Antibody Fv design against a metal-sensitive transcriptional regulator

The target, a metal-sensitive transcriptional regulator from a Pseudomonadota bacterium (possibly one domain of it): MKKPSRKAPPGYVNPHADDNLEELPRLQRTIGQLDGVKRMIEERRHCYEVIYQLRAIQSALKALEGKILENHVDHLLDEVINHSQSARFKEKRDDLMNVVKGKLLIAP

The starting Fv, with its heavy and light variable domains: VH: EVQLVESGGGLVQPGGSLRLSCAASGFTLSGDIMSWVRQAPGKGLEWVSVIFAAGNSYYADSVKGRFTISRHNSKNTLYLQMNSLRAEDTAVYYCARDFGELDVWGQGTTVTVSS VL: DIVMTQSPSFLSASVGDRVTITCRASQGIDFSLAWYQQKPGKAPKLLIYAARRLQSGVPSRFSGSGSGTEFTLTISSLQPEDFATYYCQQNSTYFYVTFGQGTKLEIK

In silico complex, binder last:
Amino acid sequence: MKKPSRKAPPGYVNPHADDNLEELPRLQRTIGQLDGVKRMIEERRHCYEVIYQLRAIQSALKALEGKILENHVDHLLDEVINHSQSARFKEKRDDLMNVVKGKLLIAP
Amino acid sequence: EVQLVESGGGLVQPGGSLRLSCAASGFTLSGDIMSWVRQAPGKGLEWVSVIFAAGNSYYADSVKGRFTISRHNSKNTLYLQMNSLRAEDTAVYYCARDFGELDVWGQGTTVTVSS
Amino acid sequence: DIVMTQSPSFLSASVGDRVTITCRASQGIDFSLAWYQQKPGKAPKLLIYAARRLQSGVPSRFSGSGSGTEFTLTISSLQPEDFATYYCQQNSTYFYVTFGQGTKLEIK
């Protein structure tokens, strides 16, 4: 699928179009955690303390990645529903299925 | 059950010092971001300080240089050291778990600064 | 600093009424806004985060909307336990937050 058509029904507005902006507060907190790691390194803190904090940040970023994927799936589900009565229903369903397959196959 | 319990409030003279404690149960403070928020009598909420898991800390301008936030991980306890106290520091002090939004709050401890 | 301004500062309403409370930010904060409820002598309680996401355990009559600089908390049908003071809070930077001045909702 190289160039999907994205025409929605007249008057349709996807309610999930801006969902990823809702993740900014927690991303900002993660930036604060990274500022802490930078200071730990500058202060020559024990490397085990630094590594412990880096692993905590990795977990926070993985949770953020999961939420962004969830928001994207919600966006695509709404598009599928809003094309359910159109000739493009199968196309929109297949777009969603490709995202699901790609995430399941790529996820470590 | 996740709980936060503040203690250490009381009556103190201007220029005095006080240390507030916030004991956590049901979760481990060491991996979390924690904040102090205060509320003067009859007034709104005012953010005071935040400490990140790595120990980096930040303060409201009104308390910077006078207050120090810290934690003791083995005691699972958050602290707020308040020095050079002023009458305008009179408030109920809350500790809270911080994800950007404050999802768990303690019941608060009252600090009164008066002559 | 980002200044948060609530309106009205005081609101009188009856059980069963639909109530809206507005919060304005002095600059754009996307969806980085939370709403809290506080009853006399009690700690605040989180209601809404990321402008429009309902916190777990909060009744569905509460909803949040808005983005950028204008935000609204809506209570669709007031209950006796909803008479309280409500605060908005911005969390759009990595460390500091600011609260609105509060809106006191009292029984008419």

The site is mainly helical, running from target D18 to M40 and taking in Q53. The light chain covers the acidic end, around target D18, D19 and E22, and its CDR-L3 reaches Q28 through G32. The heavy chain meets target R26 and R29 with acidic side chains and lays CDR-H2 over G32, Q33 and G36. Numbering is sequential along each chain and follows no antibody scheme. All structures here are predicted, and each effect comes from a computed interface score, with nothing measured.

Variant 1. Heavy F99->L leaves predicted affinity about the same. The phenylalanine in this CDR-H3 position only grazes target R26 and R29, while the leucine rests against R26. The aromatic ring appears to offer little that a smaller hydrophobic side chain cannot. The starting Fv remains the working design.

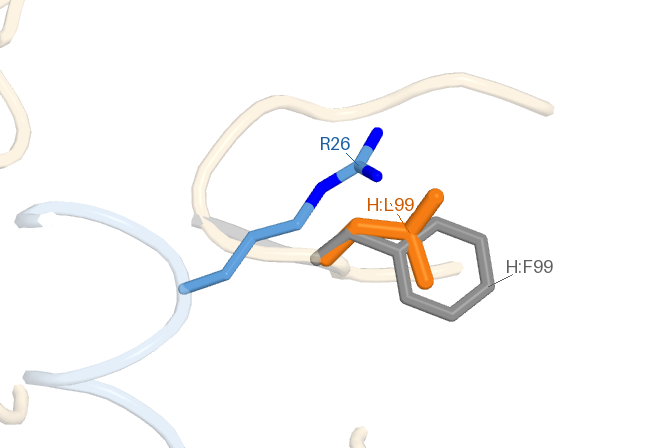
Heavy F99->L beside target R26, with the old side chain in gray, the new one in orange and the target in blue. Dashes in these pictures mark polar contacts in a single prediction; only those that persist from model to model count as bonds in the text.

Variant 2. Heavy S30->A, light S32->N and light Y94->F together are predicted to destabilize the complex. Heavy S30 has no regular partner, and light S32 brushes target L24 and P25. Light Y94 is more involved, lying against target Q28, I31 and G32 and hydrogen bonding to Q28 and R29 through backbone. Phenylalanine keeps the ring but lacks the hydroxyl. The variant has no reliable pose, so the loss cannot be traced to one substitution, and none is kept.

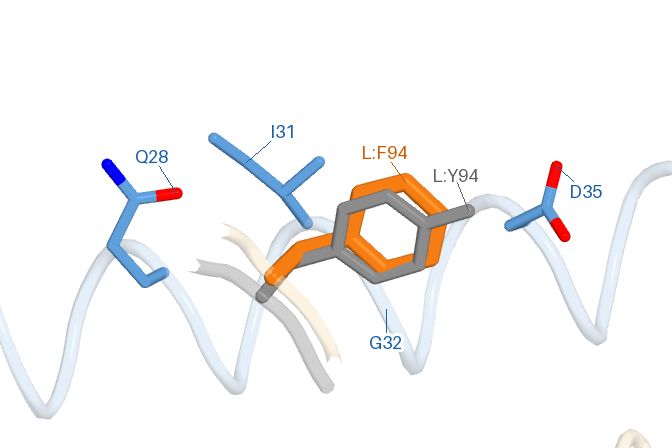
Light Y94->F with target Q28, I31, G32 and D35.

Variant 3. With heavy A54->F, light D30->L and light N91->S, predicted affinity is much lower. In the working design, heavy A54 fits against target G36, M40 and Q53, light D30 against L24, and light N91 against P25. A phenyl ring may be too large for the space the alanine fills, and serine may fall short of P25. These are guesses, since the variant cannot be placed with confidence. It is discarded.

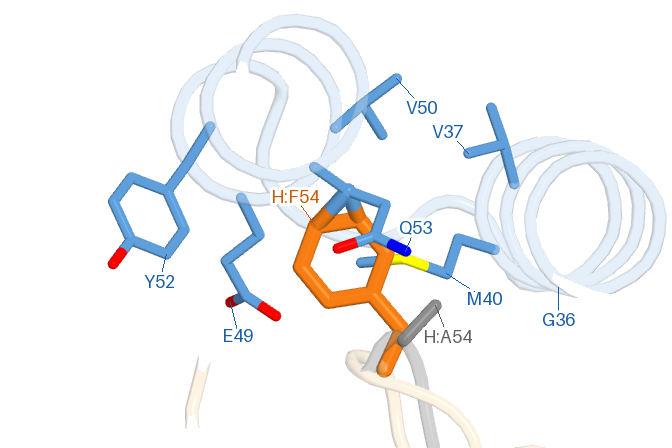
Heavy A54->F among target residues including G36, M40 and Q53.

Variant 4. The combination of heavy S30->M, heavy F52->S and light R52->N is far inferior by the score. Heavy S30 makes no steady contact, but heavy F52 covers target R29, G32 and Q33, and light R52 forms salt bridges with D19 and E22. No dependable pose emerges. Losing both a broad packing surface and a complementary charge is a plausible cause, though the two cannot be separated. The working design stays.

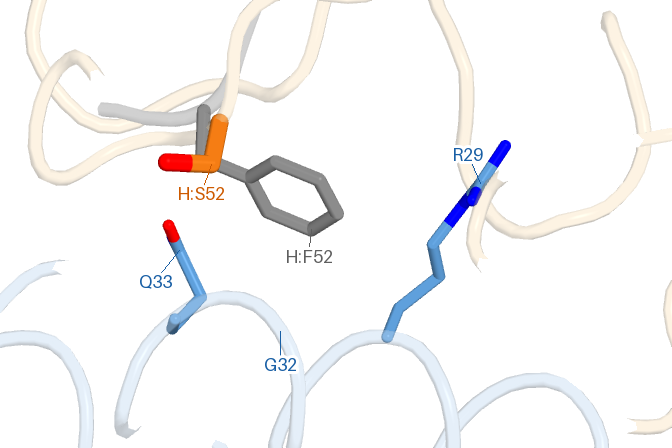
Heavy F52->S near target R29, G32 and Q33, with the variant overlaid on the working design's pose.

Variant 5. Heavy S35->D makes no appreciable difference to the score. An acid near target R29 could in principle form a salt bridge, but the aspartate, like the serine, is only marginally in touch with it. Heavy D98, already paired with that arginine, now also packs against it, while light F95 loses a backbone hydrogen bond to it. The substitution is not adopted.

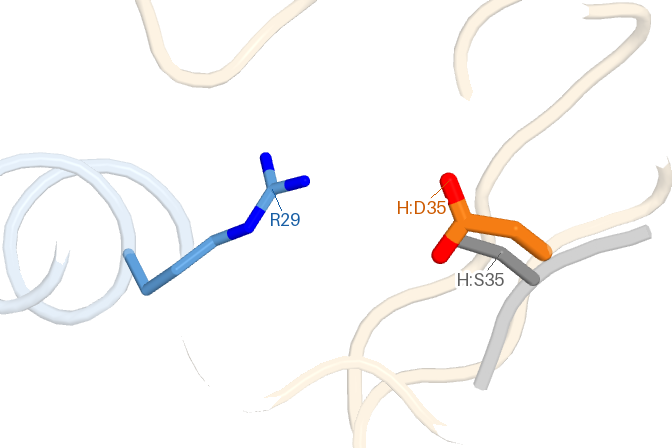
Heavy S35->D and target R29.

Variant 6. Heavy F52->Y is predicted to stabilize the complex. The tyrosine keeps the ring's contacts with target R29, G32 and Q33 and adds a hydrogen bond to R29. Nearby, backbone hydrogen bonds to R29 pass from light Y94 and F95 to light T93. Heavy F99 gains one with target R26, and light Y94 extends its packing to D35. The benefit probably comes from adding a polar group while preserving the ring, along with these adjustments. This becomes the working design.

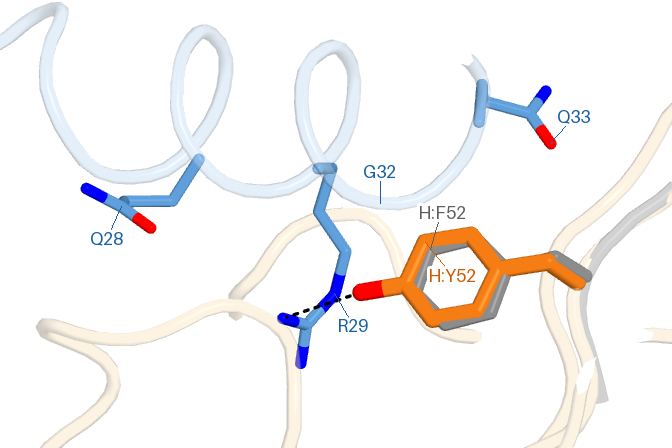
Heavy F52->Y with target Q28, R29, G32 and Q33.

Variant 7. Heavy I33->W, heavy Y58->F and light D30->W lower predicted affinity sharply. Heavy I33 sits against target R29 and light D30 against L24, and tryptophan needs much more room than either. Heavy Y58 hydrogen bonds to target D35, which the side chain of phenylalanine cannot do. Crowding and the missing hydroxyl may both matter, but the pose is too uncertain to tell. None is carried forward.

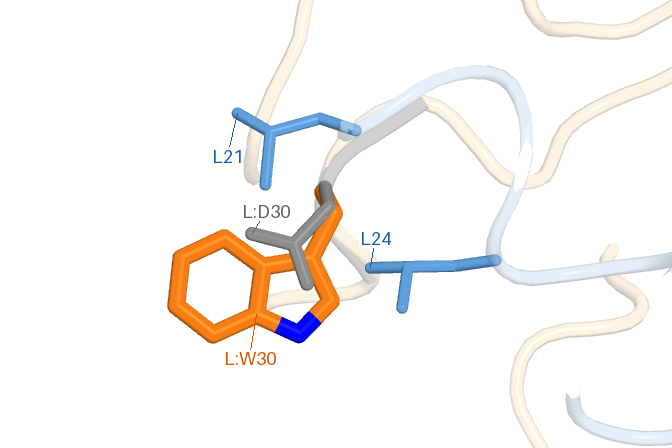
Light D30->W near target L21 and L24, superimposed on the pose of the working design.

Variant 8. Heavy A53->N, heavy A54->Y and light S32->I are predicted to destabilize the complex severely. In the working design, heavy A53 just reaches target Q53, heavy A54 lies on G36, M40 and Q53, and light S32 skims L24 and P25. All three replacements are larger, and no trustworthy pose results. As in variant 3, an aromatic ring at heavy 54 accompanies a large loss, which suggests limited room without proving it. The working design is unchanged.

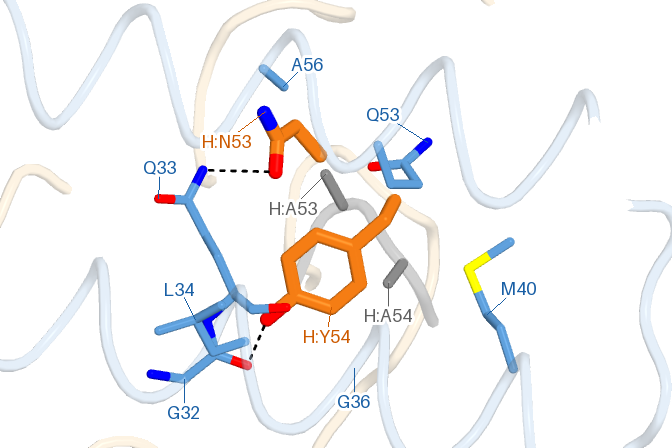
Heavy A54->Y and A53->N with target residues including Q33, G36, M40 and Q53.

Variant 9. For heavy G55->R, light S92->N and light Y94->D, the score is far inferior. Heavy G55 has no consistent contact, though a glycine may help its loop turn, and light S92 hardly meets target Q28. Light Y94 spans target Q28, I31, G32 and D35. Aspartate would remove that aromatic surface and bring a negative charge near D35. This is a likely liability, but the variant's placement is unresolved. It is dropped.

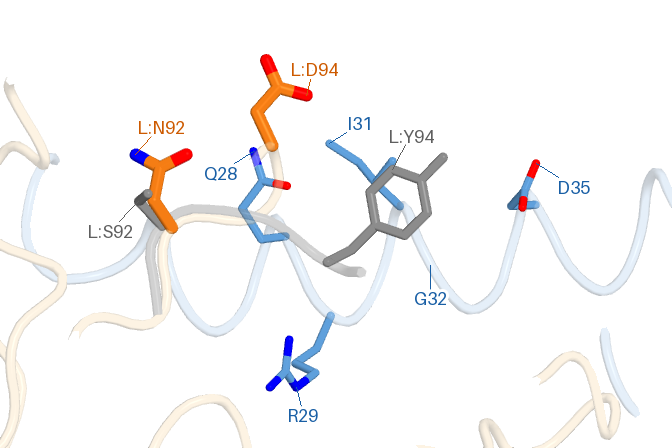
Light Y94->D and S92->N with target Q28, R29, I31, G32 and D35, overlaid on the working design's pose.

Variant 10. Predicted affinity is lower with heavy G100->Y, light F31->L and light T93->I. Where the glycine barely reaches target R29, heavy Y100 packs against P25, Q28 and R29 and hydrogen bonds to the backbone of the last two. Light S92 also gains a backbone hydrogen bond with Q28. However, light L31 keeps target L21 and E22 but loses D18, and light I93 lacks the threonine's backbone bond to R29. Heavy Y52 loses its hydrogen bond to R29, and heavy F99 its hold on R26. The new contacts seem to come at too high a cost to existing ones, and the variant is set aside.

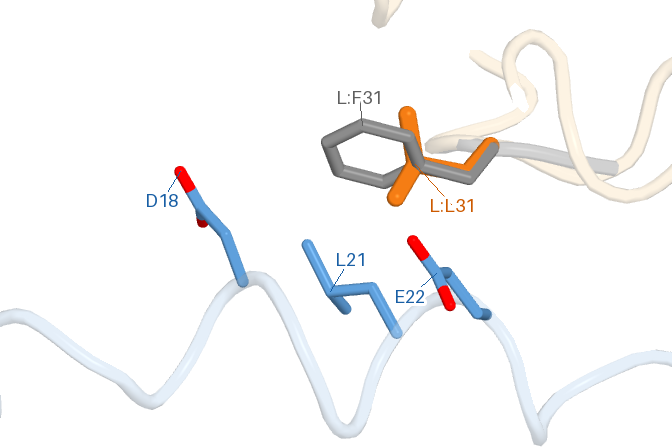
Light F31->L with target D18, L21 and E22.

Variant 11. Light R52->L, R53->D and S92->T give a far inferior score. The two CDR-L2 arginines form salt bridges with target D19, E22 and E23, and all of these disappear. Light L52 lies against target R6 instead, and light D53 puts a negative charge close to E22. Light T92 gains a backbone hydrogen bond with target Q28, while light Y94 loses both its bond and its packing there. Lost charge complementarity is the most likely explanation. The arginines stay in the working design.

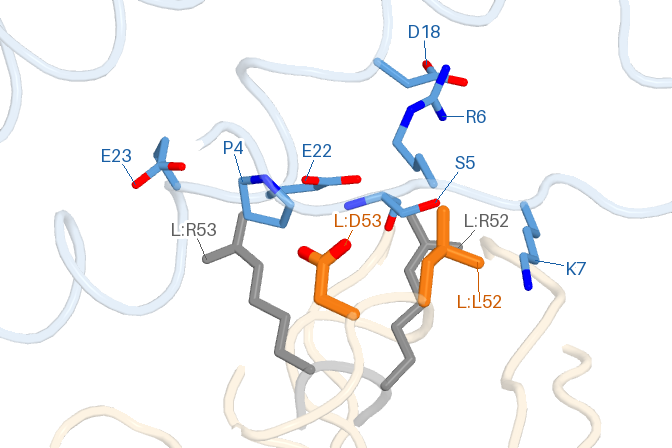
Light R53->D and R52->L with target residues including R6, D18, E22 and E23.

Variant 12. Heavy F99->Y is essentially neutral for predicted affinity. Both residues pack against target R26 and share a backbone hydrogen bond with it, and the added hydroxyl finds no partner. Taken with variant 1, this suggests a tolerant position. Phenylalanine is retained.

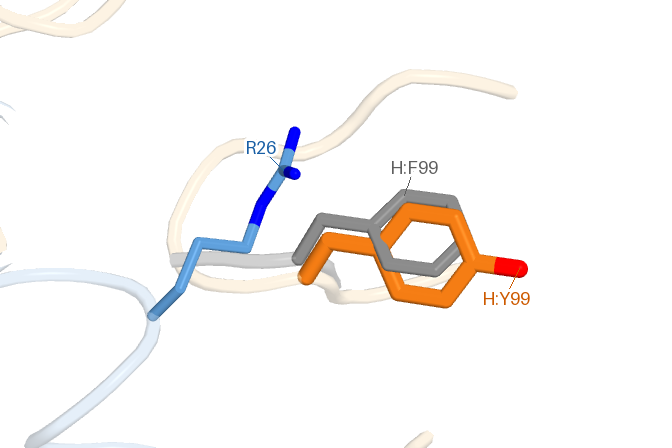
Heavy F99->Y beside target R26.

Variant 13. Heavy A53->P, heavy A54->P and light F31->Y raise predicted affinity. Heavy P53 packs against target Q33, whereas the alanine only brushes Q53. Heavy P54 keeps target G36, M40 and Q53 and adds Q33. Prolines supply compact nonpolar surface and may also stiffen CDR-H2. Light Y31 preserves the packing on target D18, L21 and E22 and adds a hydrogen bond to D18, a natural acceptor for a hydroxyl. Heavy F99 loses its backbone bond to R26. The gain cannot be divided among the three substitutions, and all enter the working design.

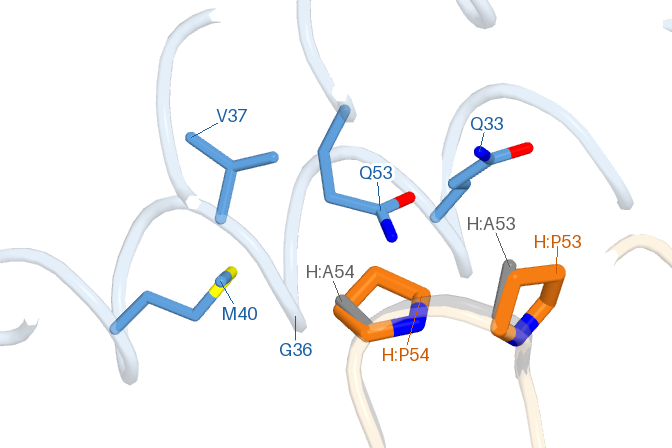
Heavy A54->P and A53->P with target Q33, G36, V37, M40 and Q53.

Variant 14. A large destabilization is predicted for heavy Y52->R, light Y31->F and light Y94->D. Heavy Y52 now packs on target R29, G32 and Q33 without its earlier hydrogen bond, and arginine would set a positive charge beside R29. Light F31 cannot make the hydroxyl bond to target D18. Light D94 again replaces the ring over target Q28, I31, G32 and D35 with an acid. With no credible pose, each is only a possible cause. All are rejected.

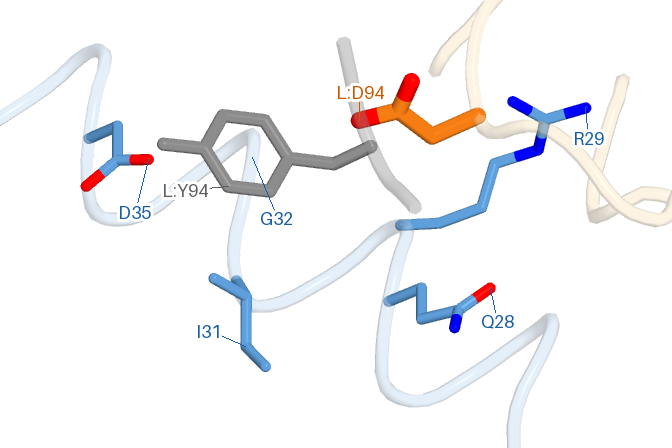
Light Y94->D with target Q28, R29, I31, G32 and D35.

Variant 15. Heavy F99->R, heavy G100->A and light S92->I make a design that is superior by the score. Heavy F99 by now only grazes target R26 and R29, and the arginine has no steady contact. Light I92, like the serine, scarcely touches target Q28. The clear change is at heavy 100, where a glycine just within reach of target R29 gives way to an alanine packed against P25 and R26. Its methyl group may fill a small gap, but it is not tested alone, and the contacts show no benefit from the other two. All three join the working design.

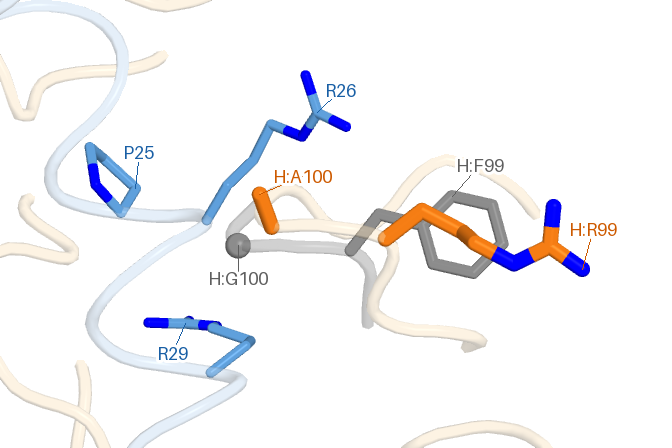
Heavy G100->A and F99->R with target P25, R26 and R29.

Variant 16. Light Y31->H, S32->L and T93->Q leave predicted affinity far lower. The shorter histidine may not reproduce the tyrosine's packing on target D18, L21 and E22 or its hydrogen bond to D18. Leucine adds bulk where serine skims target L24 and P25, and glutamine could disturb the backbone bond between light T93 and target R29. The pose is unreliable, so these remain inferences. The variant is not kept.

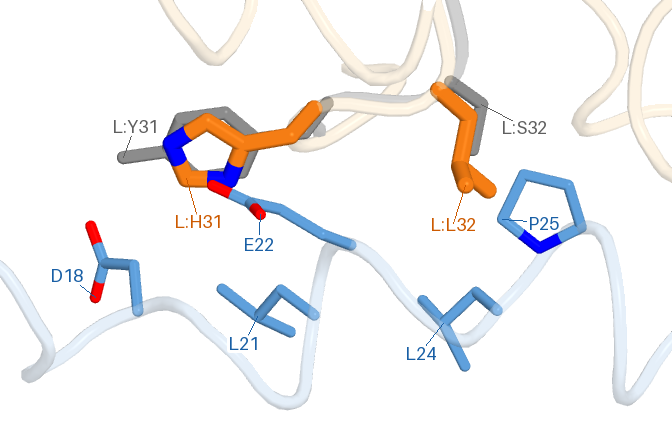
Light Y31->H and S32->L with target D18, L21, E22, L24 and P25, laid over the working design's pose.

The best design overall is variant 15, which carries heavy F52->Y, A53->P, A54->P, F99->R and G100->A with light F31->Y and S92->I. It is far superior to the starting Fv by the score, and its interface is predicted with moderate confidence.

Final sequence: VH: EVQLVESGGGLVQPGGSLRLSCAASGFTLSGDIMSWVRQAPGKGLEWVSVIYPPGNSYYADSVKGRFTISRHNSKNTLYLQMNSLRAEDTAVYYCARDRAELDVWGQGTTVTVSS VL: DIVMTQSPSFLSASVGDRVTITCRASQGIDYSLAWYQQKPGKAPKLLIYAARRLQSGVPSRFSGSGSGTEFTLTISSLQPEDFATYYCQQNITYFYVTFGQGTKLEIK

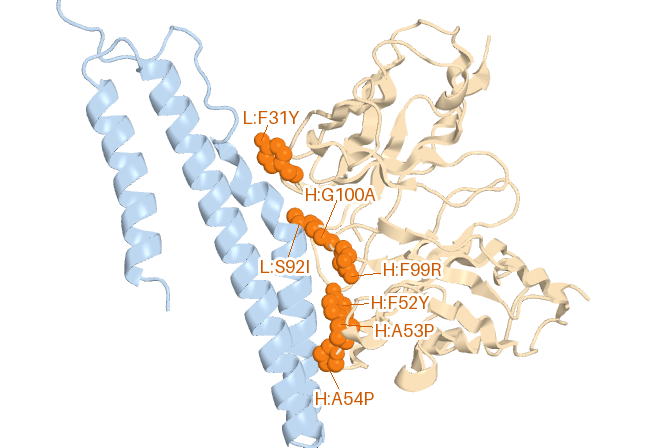
The final complex, with the target in pale blue, the Fv in pale orange and the side chains that differ from the start as orange spheres.

The predictions favor a binder that matches the target's charges and covers its helical surface with rings and compact side chains. At the acidic end, they favor arginines at light 52 and 53 for target D19 and E22, and tyrosine at light 31 to cover L21 and hydrogen bond to D18. Target R29 is a hub, met by the charge of heavy D98, packing from heavy I33 and Y52, and a backbone bond with light T93. Around target G32, where the lack of a side chain lets rings lie close, tyrosines at heavy 52 and light 94 are favored, with heavy N56 bonding to the G32 backbone and heavy Y58 to D35. Compact residues suit the tighter spots: prolines at heavy 53 and 54 against target Q33, G36 and M40, and alanine at heavy 100 against P25 and R26. Heavy 99 appears permissive.

The predictions disfavor acids at light 53 or 94, loss of the ring at heavy 52, aromatics at heavy 54, and larger side chains at light 30 and 32. These cautions all come from variants with several substitutions, most without a reliable pose, so they are less certain than the predicted gain from tyrosine at heavy 52, which is tested alone.